# Fitting a nanobody to a phosphatase strand and helix

The target, a phosphatase from unclassified Caldilineaceae (possibly a single domain), posed a mixed chemical problem. A strand offered polar backbone groups for hydrogen bonding, while the neighboring helical surface presented aromatic, aliphatic and proline side chains. A binder had to accommodate both.

Target sequence: MDIKELAAGNGTIGVTTCPGILATPGDTRSPADRLVADLQNLLDWGTTALVTLLEDVEFEILNVQDLGSTAMAVGMTWIHLPIADHTVPGEWFENLWPPYSTVLCGMLVEGKKVTIHSRSGYERNGMVAARLLIEAGLSADEALAQARTLAADILLDEVRVNWVLKGQSHA

Starting nanobody: QVQLVESGGGLVQAGDSLRLSCAASGRLDDILFMGWFRQAPGKERERVASIILSSDSTDYADSVKGRFTISRDNAKRTLYLQMNTLKPEDTAVYYCAAFDNTFRPYWGQGTQVTVSS

The two are predicted to dock like this:
């Protein structure tokens, strides 16, 4: 599977689409075997923590209900931080995010790799990756520039950019 | 399965101190951090203090910095909130919370703290 890399000081943020949802041409594996293989590829790349941004309903829609348990069984720390697909997180998320960010930044400072995924695009995972880069010590300009390399035309809207910039006051 | 039970709330005067306790039971293996939250009448629940279990790193809301201290005792599986120099605006129900890897907290039932002027 394709893993895009962002430099986070000593560590690395990997950014990818949902494990297990894409079959390559000629792929005869079951959906479950594909999920295990994709998660093993993330582990082999060096993922210490896998951050899943899917909402609860998306696990059923994508048929990846075993994603978290499978990630842990192959040896990754699994963290589920649900983000709605067409908006930015609200105040409830902001109340809880600082301790989760501190855990993830601690891994990055130690030179570990944190992988963030959403469904099939790069808007949610890119937004969270940019915010985490800021909280890990990058300037806002550098964090946005890195995250914008993930796909064409992401993180251009004011609402998502302003949410990313909140990382400057939580760093 | 984590269960949290708060105690130590009460009615106090402004300027007093109070210590809240939270007894934790069940499996803490997947808990990333614990914290104290509070909810005043007509307001949203807000974070007061948190502690990262792997490092004991602490964080405080600006409104309580310098007055409140979060700590824990691993042997007793207990989280504490020492509240000094209490003000009427600290009046709220205080909740202990534990947060696992799924962004959904385990909550205690809450303990009332009332600070009269």
């Amino acid at each position: 599977m394709d893993i895009k890399e962002l430099a986070a000081g000593n560590g690395t943020i990997g950014v990818t689409t949902c494990p297990g949802i894409l079959a390559t041409p000629g792929d005869t594996r079951s959906p479950a075997d594909r999920l295990v293989a994709d998660l093993q590829n993330l582990l082999d790349w060096g993922t210490t923590a896998l951050v899943t941004l899917l909402e609860d309903v998306e696990f059923e829609i994508l048929n990846v209900q075993d994603l978290g348990s499978t990630a842990m069984a192959v040896g990754m720390t699994w963290i589920h931080l649900p983000i709605a697909d067409h908006t930015v997180p609200g105040e409830w998320f902001e109340n809880l995010w600082p301790p989760y960010s501190t855990v993830l930044c601690g891994m990055l400072v130690e030179g570990k790799k944190v992988t963030i995924h959403s469904r099939s695009g790069y808007e949610r995972n890119g937004m969270v990756a940019a915010r985490l880069l800021i909280e890990a010590g990058l300037s806002a300009d550098e964090a946005l520039a890195q995250a914008r390399t993930l796909a064409a035309d992401i993180l251009l809207d004011e609402v998502r950019v302003n949410w990313v910039l909140k990382g400057q006051s939580h760093a | 399965q984590v269960q949290l039970v708060e105690s130590g709330g009460g009615l106090v005067q402004a300027g007093d101190s109070l210590r809240l306790s939270c007894a934790a039971s069940g499996r803490l293996d997947d808990i990333l951090f614990m914290g104290w939250f509070r909810q005043a009448p007509g307001k949203e629940r807000e974070r007061v203090a948190s502690i990262i279990l792997s490092s004991d790193s602490t964080d405080y809301a600006d409104s309580v910095k310098g007055r409140f201290t979060i700590s824990r005792d691993n042997a007793k599986r207990t989280l504490y909130l020492q509240m000094n120099t209490l003000k009427p605006e600290d009046t709220a129900v205080y909740y202990c919370a534990a947060f696992d890897n799924t962004f959904r907290p385990y909550w205690g039932q809450g303990t009332q703290v009332t600070v009269s002027s």

All structures and outcomes here were predicted by a model, not measured in experiments. Residues are numbered sequentially along each chain, without an antibody numbering scheme.

## CDR3 and CDR1 across the strand and helix

The first mutant carried T102->F in CDR3, where threonine only grazed target W78 and H80. The predicted interaction suffered. Phenylalanine rested against W78, and contacts appeared elsewhere with target P98, P99 and T102, so the contacts did not explain the loss.

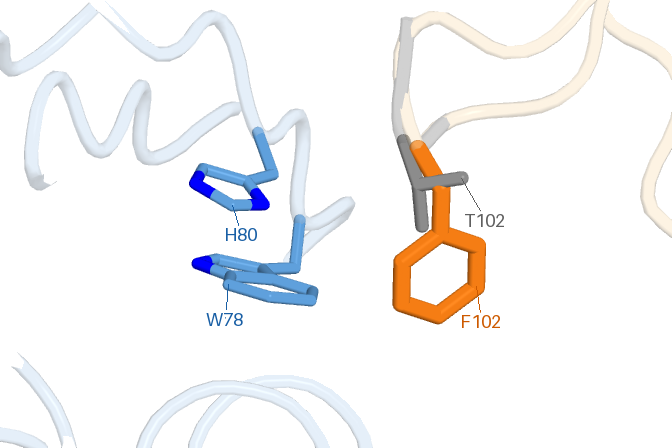
T102->F beside target W78 and H80, with the old side chain gray, the new one orange and target residues blue. Dashes in these pictures mark polar contacts in a single prediction; some don't hold up in repeat predictions, and the text doesn't count them.

F99->M replaced a CDR3 ring that lay against target L96 and Y100. Against the running best, it likely lost on binding by a wide margin. The mutant could not be placed reliably, suggesting that a flexible chain was a poor substitute for the flat ring.

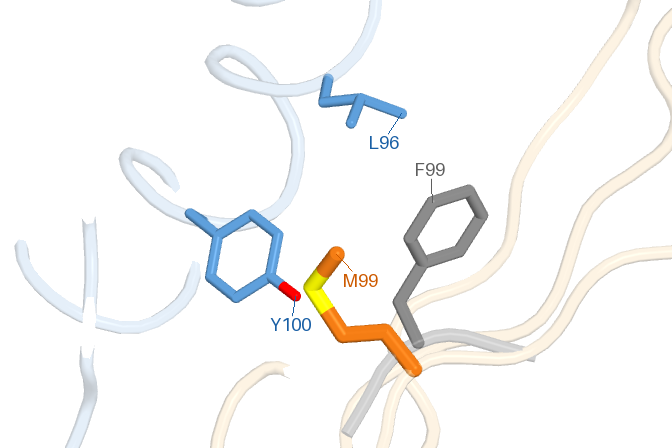
F99->M laid onto the earlier pose, with target L96 and Y100.

N101->I changed a CDR3 asparagine that hydrogen-bonded to the backbone of target W78 and paired, main chain to main chain, with target H80. Of the two designs, the running best was the better predicted binder. No dependable pose emerged; perhaps isoleucine's branch at the beta carbon crowded the backbone pairing.

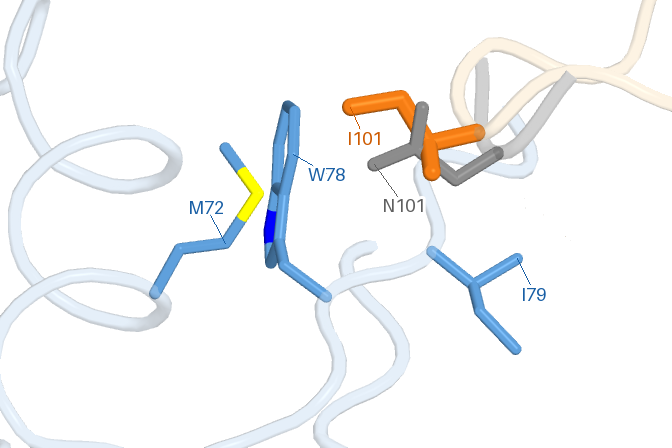
N101->I with target M72, W78 and I79.

In CDR1, L32->Y replaced a leucine touching target I79 and Y100. The modelled interaction weakened. Placement became uncertain, possibly because tyrosine needed more room.

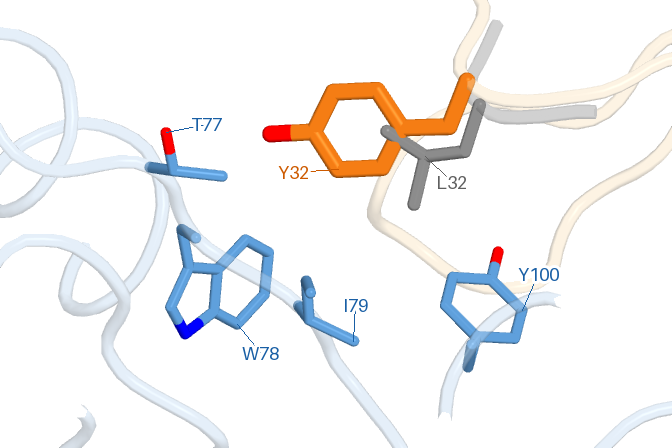
L32->Y with target T77, W78, I79 and Y100.

N101->Y exchanged the asparagine bonded to target W78 and H80 for an aromatic residue. It likely won on binding by a wide margin and became the running best. Tyrosine gave up the W78 bond, kept the H80 pairing and lay against target T77 and I79. Elsewhere, binder L32 traded target I79 for V103, binder F99 lost target Y100, and framework residues F37 and R47 reached target W92 and N95, respectively. Covering the strand's side chains plausibly outweighed the lost hydrogen bond.

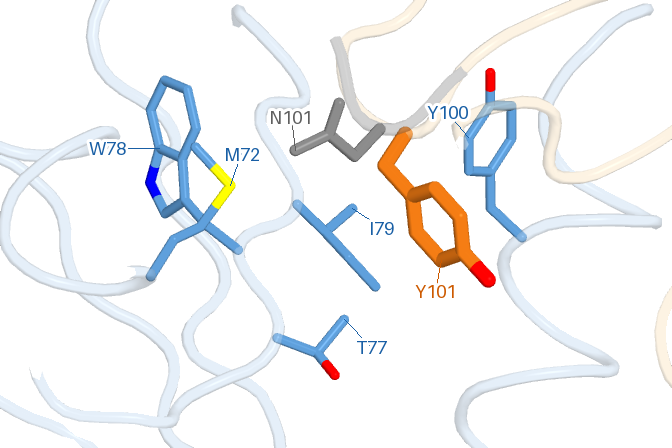
N101->Y with target M72, T77, W78, I79 and Y100.

F99->I removed the ring that now rested on target L96. The running best was by far the better predicted binder. As with methionine, no reliable pose was found, suggesting that hydrophobicity without the ring's shape was insufficient.

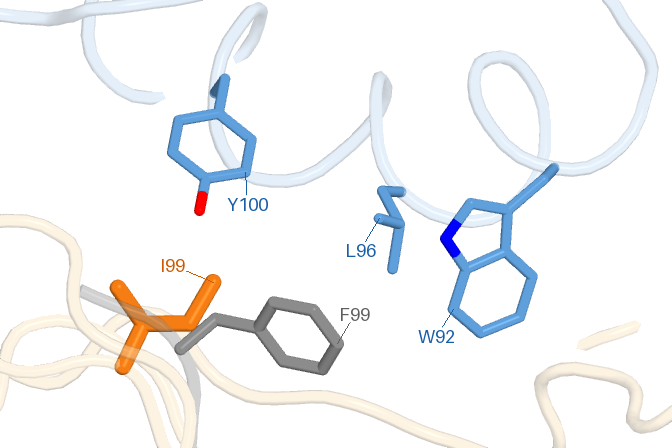
F99->I laid onto the earlier pose, with target W92, L96 and Y100.

Y101->D put a carboxylate where tyrosine covered target T77 and I79 and paired with H80. The computed interaction suffered. Aspartate merely brushed T77, and the nanobody shifted, losing the H80 pairing and some contacts with target Y100 and V103 while gaining others at P98 and P99. A short, charged group probably could not replace the ring's nonpolar surface.

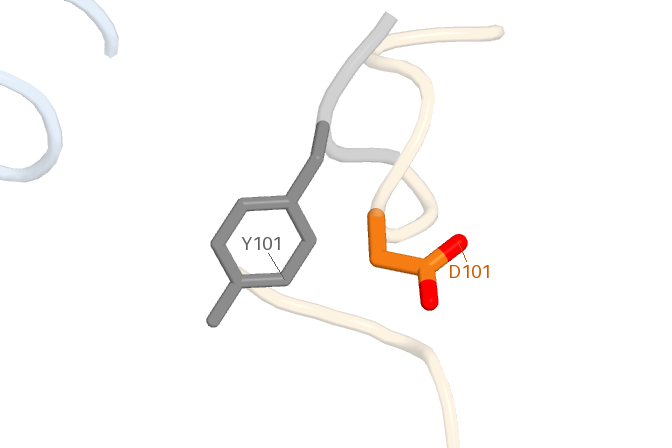
Y101->D, with the old binder laid onto the new pose.

F103->M altered a CDR3 residue nestled among target L81, P82, F93, L96 and Y100. It likely won on binding and was carried forward alongside N101->Y. Methionine kept all those neighbors except P82, and its backbone hydrogen-bonded to target Y100. Its flexibility may have allowed an easier fit within this hydrophobic cluster.

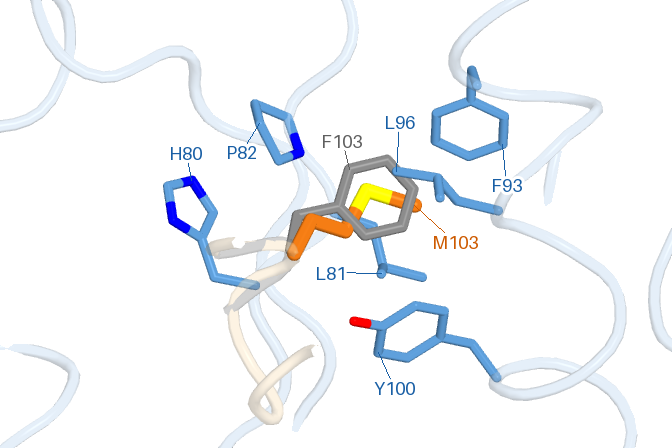
F103->M with target H80, L81, P82, F93, L96 and Y100.

Y101->L substituted an aliphatic chain for the ring on target T77 and I79. Neither design was clearly the better predicted binder, so tyrosine stayed. Leucine lost T77 but retained I79 and the H80 pairing. Aromaticity therefore seemed dispensable here, and leucine branches farther from the backbone than the isoleucine tried earlier.

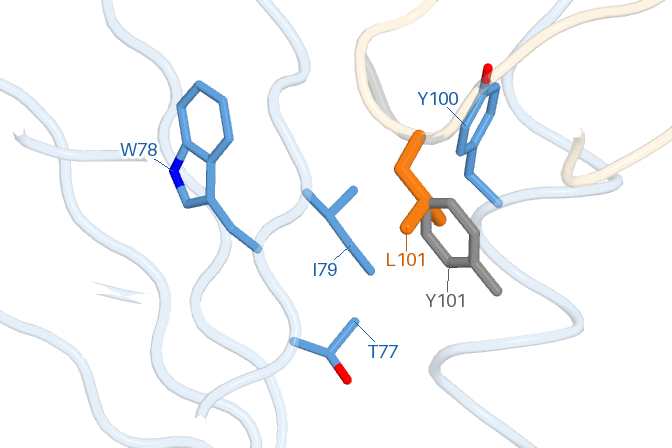
Y101->L with target T77, W78, I79 and Y100.

## CDR2 and CDR1 around the rim

D59->I changed a CDR2 aspartate that only skimmed target P98. The predicted interaction suffered greatly. The mutant had no trustworthy pose, which so faint a contact did not explain. Aspartate may have supported the nanobody's own local structure.

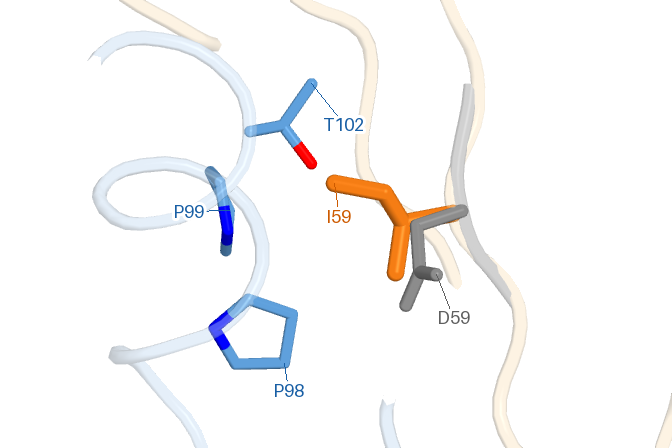
D59->I laid onto the earlier pose, with target P98, P99 and T102.

D30->G removed a CDR1 side chain with no persistent target contact. It likely won on binding and joined the running best. Glycine made no lasting contact either, so the cause was presumably indirect, perhaps greater backbone freedom or the removal of a negative charge.

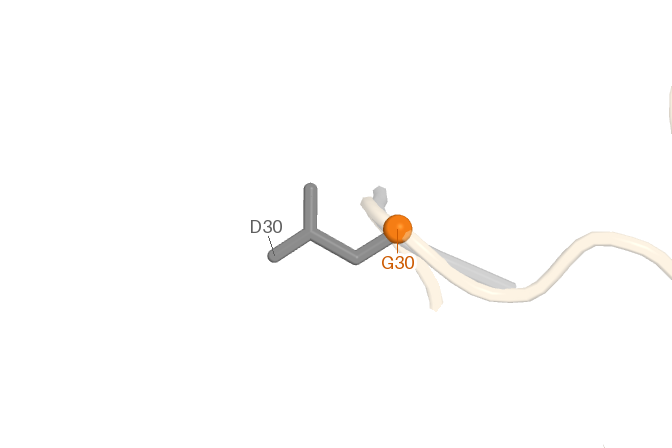
D30->G, with no target residue near enough to be drawn.

## CDR1 and CDR3 on either side of target Y100

L32->I moved the branch point of a side chain that now touched target P99, Y100 and V103. The running best was expected to bind better. Isoleucine retained only Y100, suggesting that leucine's shape spanned the helix more fully.

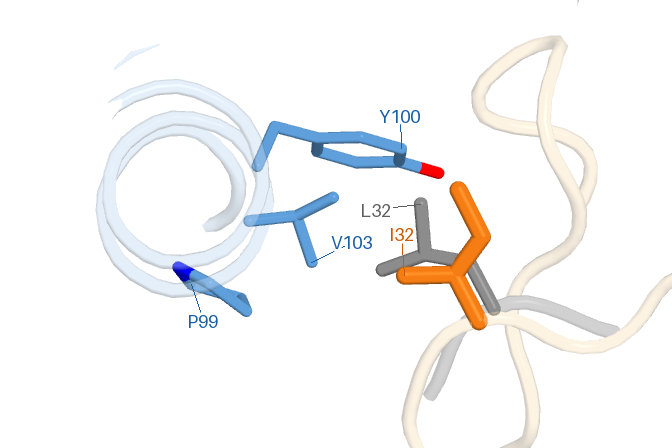
L32->I with target P99, Y100 and V103.

Y101->R introduced a positive charge where tyrosine covered target T77 and I79. The modelled interaction suffered badly. Arginine kept the H80 pairing but turned to target M72 and W78, hydrogen-bonding to the latter's backbone. Binder L32 left target P99 and V103 for I79, and binder F37 lost target W92. The new contacts apparently could not repay the loss of nonpolar packing.

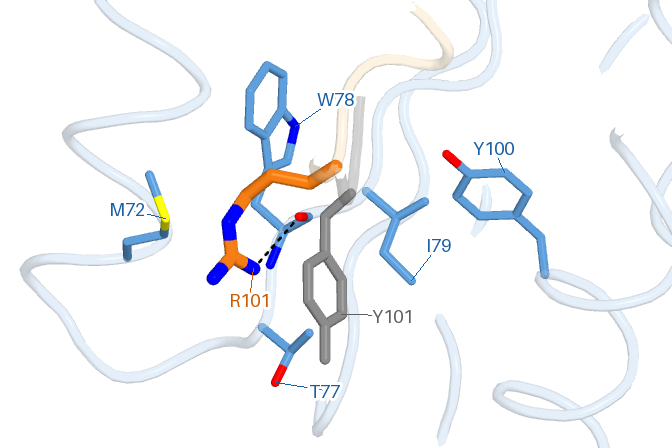
Y101->R with target M72, T77, W78, I79 and Y100.

L32->F enlarged the side chain lying on target P99, Y100 and V103. Against the running best, it likely lost on binding. Phenylalanine kept those neighbors, and binder R104 gained a salt bridge to target D56. However, binder R47 lost its backbone hydrogen bond to target N95, and binder I52 lost target V103. The extra bulk may have disturbed the seating along the helix.

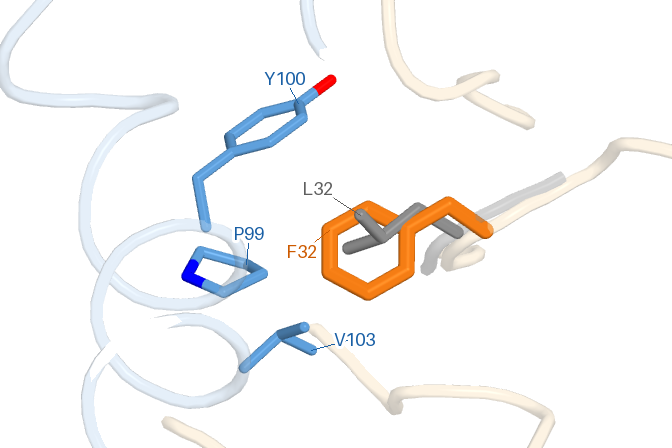
L32->F with target P99, Y100 and V103.

F33->H replaced a CDR1 phenyl ring resting on target P99 and Y100. The running best was much the better predicted binder. Histidine touched the same residues, although the bond from binder R47 to target N95 disappeared. A smaller, more polar ring probably matched this nonpolar patch less well.

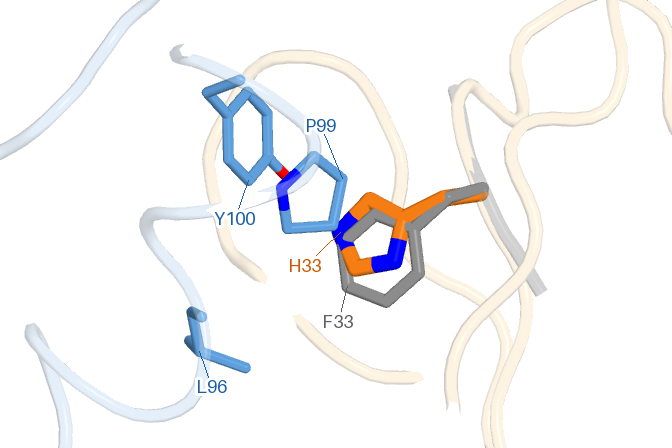
F33->H with target L96, P99 and Y100.

## The whole interface

The best design overall was D30->G + N101->Y + F103->M, which had a confidently modelled interface and was predicted to bind far better than the starting nanobody.

Final sequence: QVQLVESGGGLVQAGDSLRLSCAASGRLDGILFMGWFRQAPGKERERVASIILSSDSTDYADSVKGRFTISRDNAKRTLYLQMNTLKPEDTAVYYCAAFDYTMRPYWGQGTQVTVSS

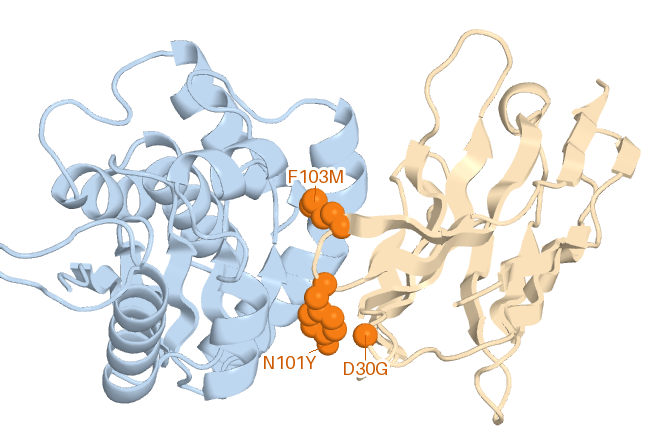
The final complex, with the target pale blue, the binder pale orange and the changed side chains as orange spheres.

Along the target strand, the predictions favored tyrosine or leucine at binder position 101, covering target I79 while the backbone paired with H80. Beside it, they preferred methionine to phenylalanine at binder 103, among target L81, F93, L96 and Y100. On the helical surface, they favored leucine at binder 32 and phenylalanine at 33 and 99, with binder F37, R47, I52 and W107 completing the contact. Just outside the interface, glycine was preferred to aspartate at binder 30.

The predictions argued against charge or beta branching at binder 101, aliphatic replacements at 99, rings or isoleucine at 32, and histidine at 33. They also disfavored the hydrophobic changes tried at binder 59 and 102, so a light contact was not in itself a reason to add nonpolar bulk.